The target was a type II toxin-antitoxin system RelE/ParE family toxin from Pseudomonadota.

Target sequence: MKKIAYSKSSLKVLRRLPTNEAKRIAQKIEQYASDPQSMANNVKALTGSPYIRLRVGDWRVIMDDQGSVLEILKIGPRGSVYE

Starting nanobody sequence: QLQLVESGGGLVQPGGSLRLSCAASGFTIINYDTAWVRQPHGKGLEYIATINPKKERLWYSDSVKGRFTISRDNAKNTLYLQMNSLKPEDTAMYYCARLAIIDDEVEIEYKGQGTQVTVSS

Structure prediction before any mutation:
């Protein structure tokens, strides 16, 4: 299982969400960290960057999969601008 | 007000080297994903190298990996591309760009007017 590291901005988003939504997002991130292929239909590489996007319902998680470490960079709803 | 100005292009022989510079104004480059993209004549844009706000994460396309190095000078607000072992297929207009992630895509928010690199014997 990859070590998951949340950015401050991603933690702030999770703390502001209803508990069930935040739990659902966190569980899907952990599923990817344990078995990336189990999430293949929800993952897209972002060409031009080292990042991948995990889809969880109407939420998008921008991640950097460094092999043994998975950084969670941003969490936002569909249509958000990630910088 | 945002401006990206590329320089350092030119004619070079195969196997040669060039160093491109991109002066940015109107924003602080360390706060954004910034990149070099290129467009061969009559073809689409290709992302070739990106540096993210975290200094330690770089991305390179497979076509340039091992030959090109992206870097930046935060004090000068300038992005660089060191190009080594140049090949004729590297001939293109080279742009620096500020990137954003919109929905599920990397998008170019701003790019400069470009600098031509021509690799020919």
């Amino acid at each position: 299982m990859k070590k998951i590291a949340y950015s401050k901005s991603s933690l702030k988003v999770l703390r502001r969400l209803p508990t069930n939504e935040a739990k659902r997002i966190a569980q899907k991130i952990e599923q990817y960290a344990s078995d990336p292929q189990s999430m293949a239909n929800n993952v897209k590489a972002l060409t031009g960057s080292p990042y991948i996007r995990l889809r969880v319902g109407d939420w998008r998680v921008i991640m950097d999969d460094q092999g043994s470490v998975l950084e969670i960079l941003k969490i936002g709803p569909r249509g958000s601008v990630y910088e | 007000q945002l401006q990206l100005v590329e320089s350092g292009g030119g004619l070079v022989q195969p196997g040669g080297s060039l160093r491109l510079s991109c002066a940015a104004s109107g924003f602080t480059i360390i706060n954004y994903d910034t990149a070099w993209v290129r467009q061969p004549h009559g073809k689409g844009l290709e992302y070739i190298a990106t540096i993210n706000p975290k200094k330690e994460r770089l991305w390179y396309s497979d076509s340039v990996k091992g030959r090109f190095t992206i870097s930046r000078d935060n004090a000068k607000n300038t992005l660089y591309l060191q190009m080594n072992s140049l090949k004729p297929e590297d001939t293109a207009m080279y742009y620096c760009a500020r990137l954003a992630i919109i929905d599920d895509e990397v998008e170019i928010e701003y790019k400069g007017q470009g600098t031509q690199v021509t690799v020919s014997s």

All structures and binding effects here were predicted by a model, so experiments might show something different.

The first step was E109D, numbering sequentially along the nanobody. Its Glu109 had no steady contact with the target. Computed binding stayed about level, and the starting design was retained. Asp109 lay near the like charge of target Glu83, but the replacement had only shortened an already acidic side chain.

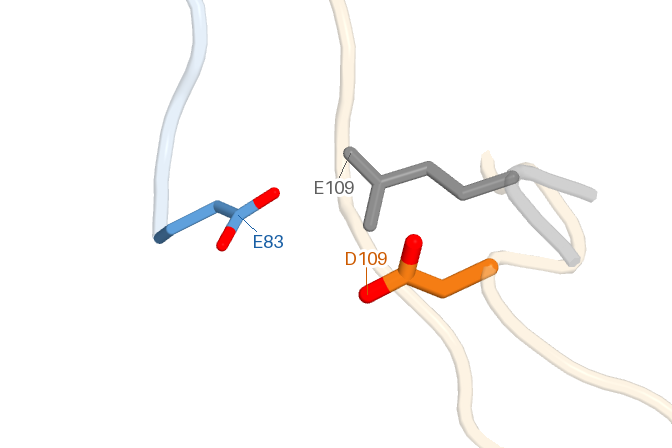
E109D near target Glu83, with the old side chain in gray, the new one in orange and the target in blue. The close-ups each come from a single predicted structure, whose polar contacts are dashed; only those that persist from model to model count as bonds in the text.

Next, Y32G removed the ring of binder Tyr32, which had no lasting partner on the target. Predicted affinity hardly moved. Glycine found no partner either, suggesting that the ring contributed little.

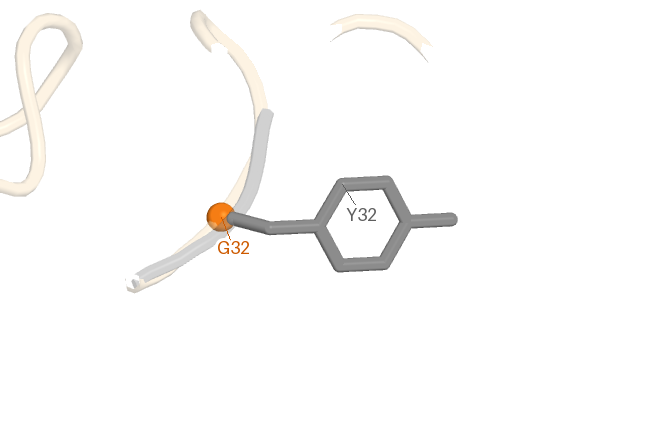
Y32G, with the old binder laid onto the new pose and no target residue close enough to draw.

A100F and I101Y came together. Binder Ala100 made no steady contact, while Ile101 rested against target Leu46, Tyr51 and Ile62. The pair was predicted to diminish binding. The binder could not be placed reliably; the added rings may have been too bulky, though neither could be singled out.

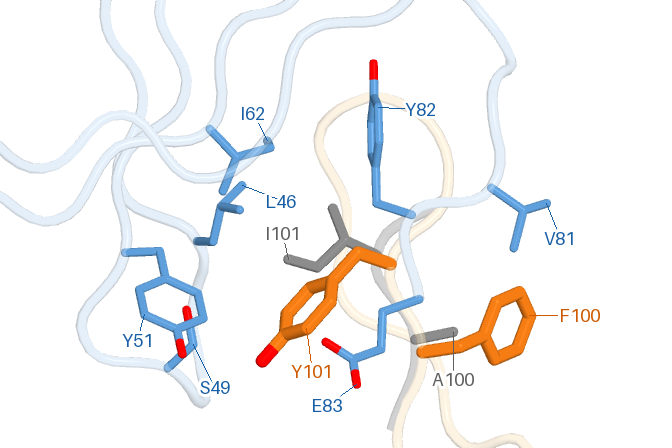
A100F and I101Y, with target residues including Leu46, Tyr51 and Ile62.

R57L and D104N each removed a charge. Binder Arg57 lay against target Pro50 and Gln66 and formed a salt bridge with Asp64, while binder Asp104 paired with target Arg53 and Arg60. Computed binding went down sharply. No dependable pose emerged, and losing the salt bridges was a plausible cause.

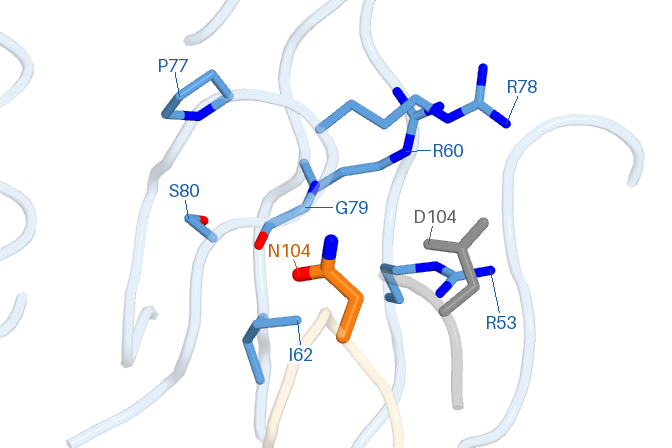
D104N, with target residues including Arg53 and Arg60.

K54H changed binder Lys54, which did not consistently touch the target. Predicted affinity was much the same. His54 also stayed free, and small contact shifts elsewhere apparently mattered little.

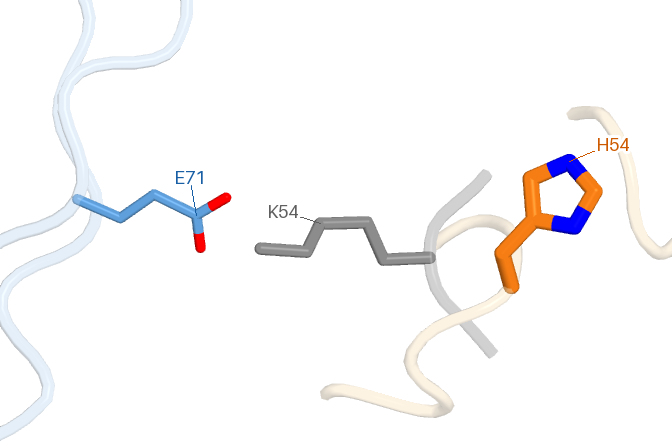
K54H beside target Glu71.

The next step combined Y32F and D104F. Binder Tyr32 had no steady contact, whereas Asp104 had its salt bridges to target Arg53 and Arg60 and a backbone hydrogen bond to target Lys44. Computed binding went up, and both replacements were carried forward in the best design so far. Phe32 remained unengaged. Phe104 nestled against target Arg60, Ile62, Lys74, Ile75 and Gly76, and its backbone hydrogen-bonded to target Arg53, which now paired with binder Glu105. Arginine and lysine have long hydrocarbon stems, so this basic patch probably offered a ring a good nonpolar surface, although this step alone could not divide the credit.

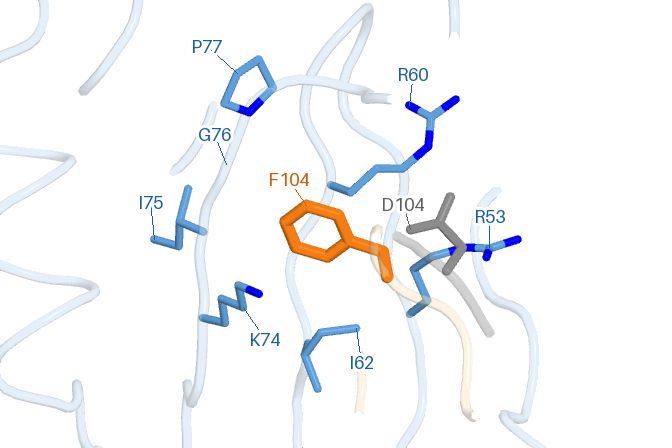
D104F among target Arg53, Arg60, Ile62 and Lys74, with the old binder laid onto the new pose.

F104Y added a hydroxyl to the binder ring lying in that patch. Predicted affinity was lower. Tyr104 kept most of the contacts but lost target Ile75, perhaps because accommodating a polar tip shifted the ring.

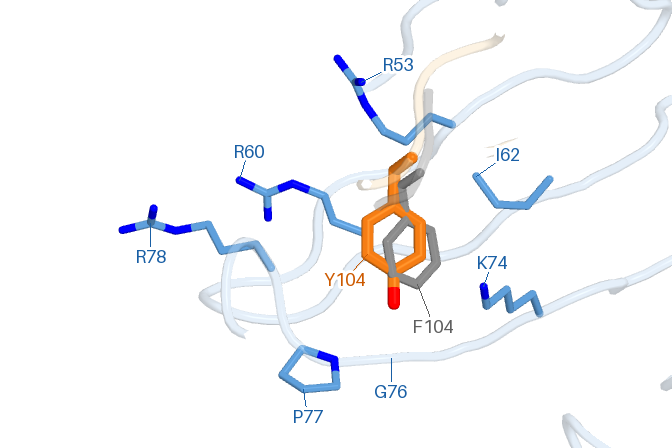
F104Y, with target residues including Arg60, Ile62 and Lys74.

Then came L58T with W59S. Binder Leu58 only grazed target Pro50, but Trp59 covered the target loop from Thr47 to Pro50 and hydrogen-bonded to the backbone of Ser49. The replacements were predicted to diminish binding greatly. The complex had no trustworthy arrangement. Loss of tryptophan's broad face seemed the likelier cause, though it was not tested alone.

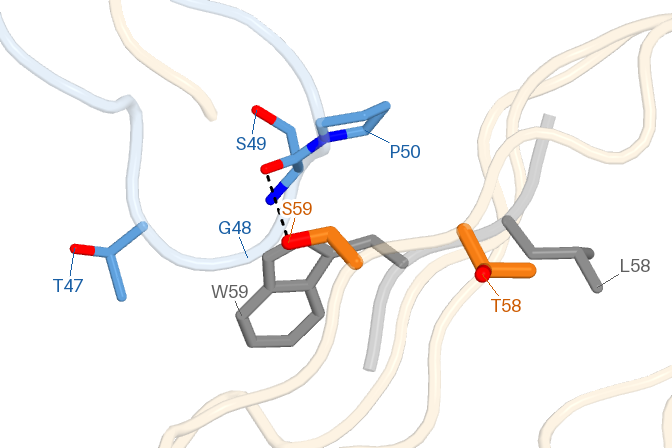
L58T and W59S by target Thr47, Gly48, Ser49 and Pro50.

F104E put an acid where the binder's ring had met target Arg60, Ile62 and their neighbors. Computed binding went down. Glu104 formed salt bridges with target Arg53 and Arg60, but the wider packing disappeared, as did binder Glu105's bridge to Arg53. Matching the charge appeared to be worth less than covering the surface.

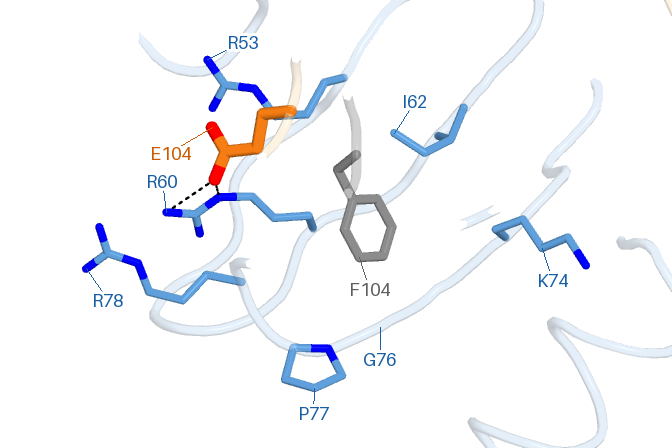
F104E, with target residues including Arg53, Arg60 and Ile62.

Another step paired F104Y with V106E, altering both the binder's ring in the basic patch and Val106, which leaned on target Leu46. Predicted affinity was far lower, and the binder's placement was uncertain. Since F104Y alone had cost less, a charge beside the leucine probably added to the damage.

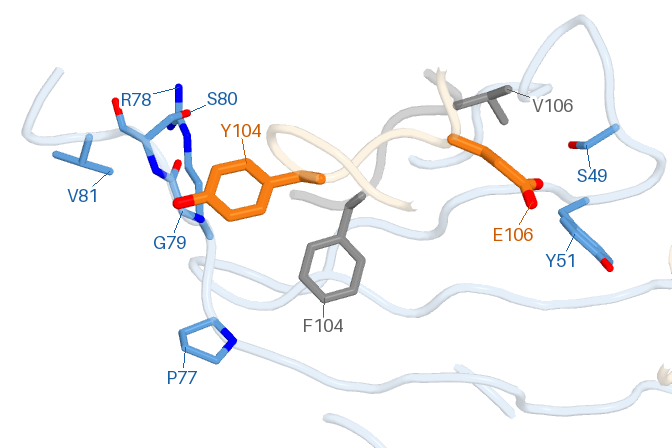
F104Y and V106E laid onto the earlier design's pose, with target residues including Ser49, Tyr51 and Pro77.

V106D changed only the binder valine touching target Leu46. Computed binding went down steeply. There was no reliable pose to inspect, but a carboxylate would be a poor partner for leucine, since burying it sacrifices favorable contact with water.

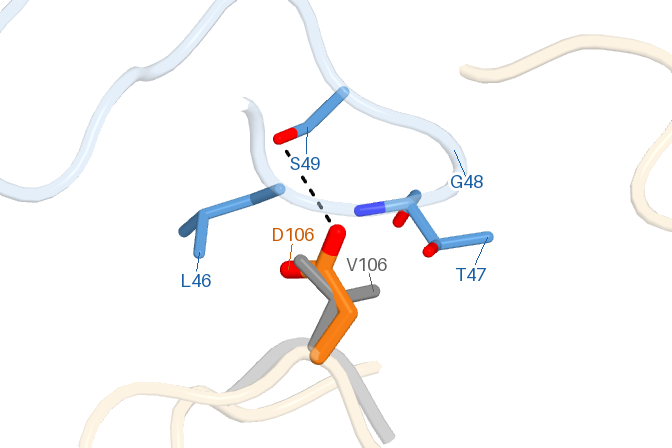
V106D near target Leu46, Thr47, Gly48 and Ser49.

D103N neutralized binder Asp103, which touched target Gly79 and hydrogen-bonded to its backbone. Predicted affinity was essentially unchanged. Asn103 merely brushed target Gly79, Ser80 and Val81, so neither the charge nor that bond seemed essential.

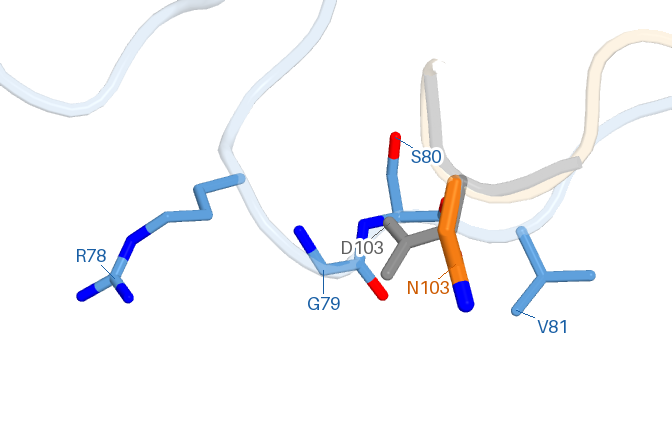
D103N beside target Arg78, Gly79, Ser80 and Val81.

D103N was also tried with I101L. In the best design so far, Asp103 met target Gly79, and Ile101 met target Tyr51 and Ile62. Computed binding held about steady, and neither replacement was kept. Asn103 preserved the hydrogen bond this time, while Leu101 retained only Tyr51. Gains elsewhere, including a hydrogen bond from binder Asp33 to target Tyr51, may have compensated.

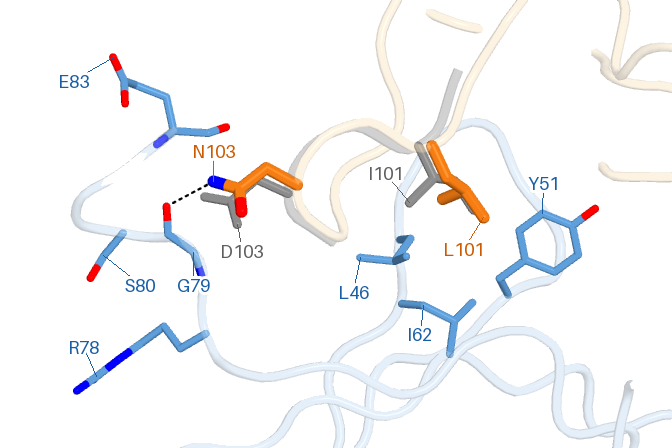
I101L and D103N, with target residues including Tyr51, Ile62 and Gly79.

N52T replaced binder Asn52, which at this point only skimmed target Tyr51. It was predicted to boost binding, and the variant became the best design so far. Thr52 sat against target Pro50 and Tyr51, binder Asp33 regained its packing and hydrogen bond with Tyr51, and binder Arg57 reached target Gln66. Threonine's compact, methyl-bearing branch likely fitted this loop more closely and helped its neighbors settle.

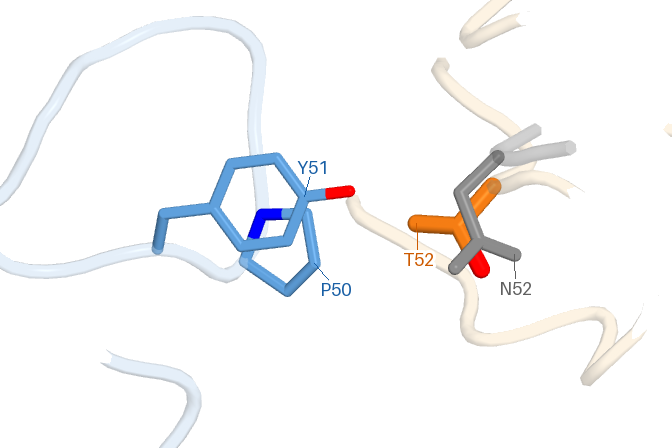
N52T beside target Pro50 and Tyr51.

On that background, F104D exchanged the binder ring spanning target Arg60, Ile62 and Lys74 to Gly76 for the starting aspartate. Predicted affinity was lower. Asp104 recovered its salt bridges with target Arg53 and Arg60, but the ring's broad packing and binder Glu105's bridge were lost. This single replacement supported position 104 as the source of the earlier paired gain.

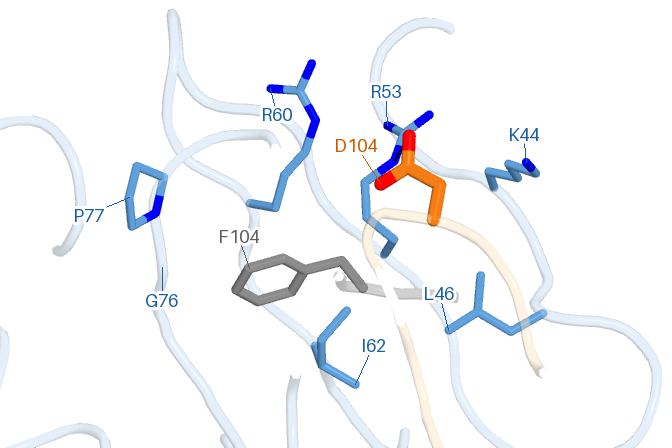
F104D, with target residues including Lys44, Arg53 and Arg60.

D33W replaced the binder aspartate hydrogen-bonded to target Tyr51. Computed binding went down a long way. Trp33 lay against target Gly48 and Ser49 instead, and binder Thr52, Arg57 and Ile101 lost their respective contacts with target Tyr51, Gln66 and Ile62. The large ring probably disturbed the surrounding fit.

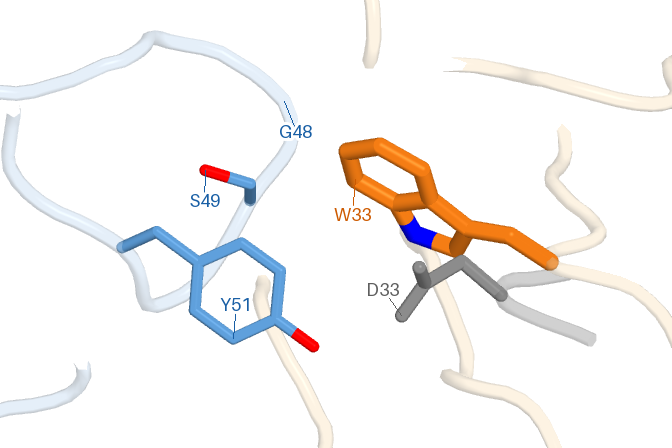
D33W near target Gly48, Ser49 and Tyr51.

V106S put a small polar residue in place of the binder valine against target Leu46. This was predicted to diminish binding. Ser106 still touched Leu46, while binder Trp59 lost target Thr47. Serine presumably offered less nonpolar surface than valine, but avoided aspartate's heavier penalty for charge.

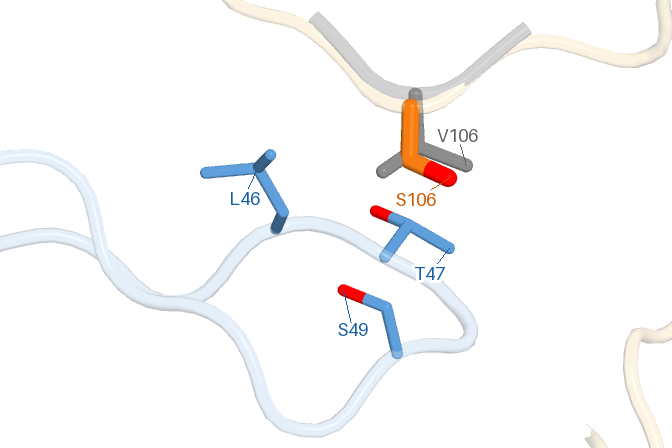
V106S near target Leu46, Thr47 and Ser49.

R57Y changed binder Arg57, which lay along target Pro50 and Gln66 and paired with Asp64. Predicted affinity was much lower. Tyr57 kept only Gln66, suggesting that a neutral ring could not supply arginine's charge and flexible reach.

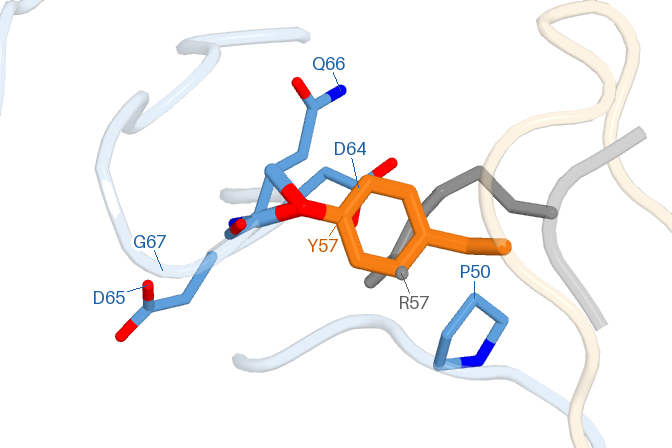
R57Y, with target residues including Pro50, Asp64 and Gln66.

The best design overall carried Y32F, N52T and D104F. Its predicted affinity was far higher than that of the starting design, and its interface was modelled with moderate confidence.

Final nanobody sequence: QLQLVESGGGLVQPGGSLRLSCAASGFTIINFDTAWVRQPHGKGLEYIATITPKKERLWYSDSVKGRFTISRDNAKNTLYLQMNSLKPEDTAMYYCARLAIIDFEVEIEYKGQGTQVTVSS

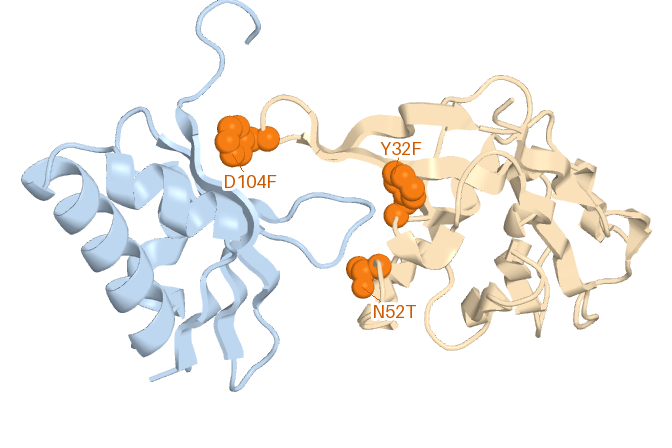
The whole final complex, with the target in pale blue, the binder in pale orange and the side chains that differ from the start as orange spheres.

Taken together, the predictions favored a binder with phenylalanine at 104, covering target Ile62 and the basic residues around it, and an acid next door at 105 to pair with target Arg53. They favored nonpolar valine at binder position 106 against target Leu46. Around the target loop from Thr47 to Tyr51, the preferred binder offered broad Trp59, compact Thr52 and small, hydrogen-bonding Asp33, with positively charged Arg57 reaching to target Asp64. Binder positions 32, 54, 103 and 109 tolerated the replacements tried, and 101 accepted leucine alongside D103N.

The choices to avoid in the binder were an acid or tyrosine at 104, a polar or especially an acidic residue at 106, a bulky ring at 33 and loss of arginine at 57. On the weaker evidence of paired replacements, the predictions also disfavored shrinking Trp59 or placing rings at both 100 and 101.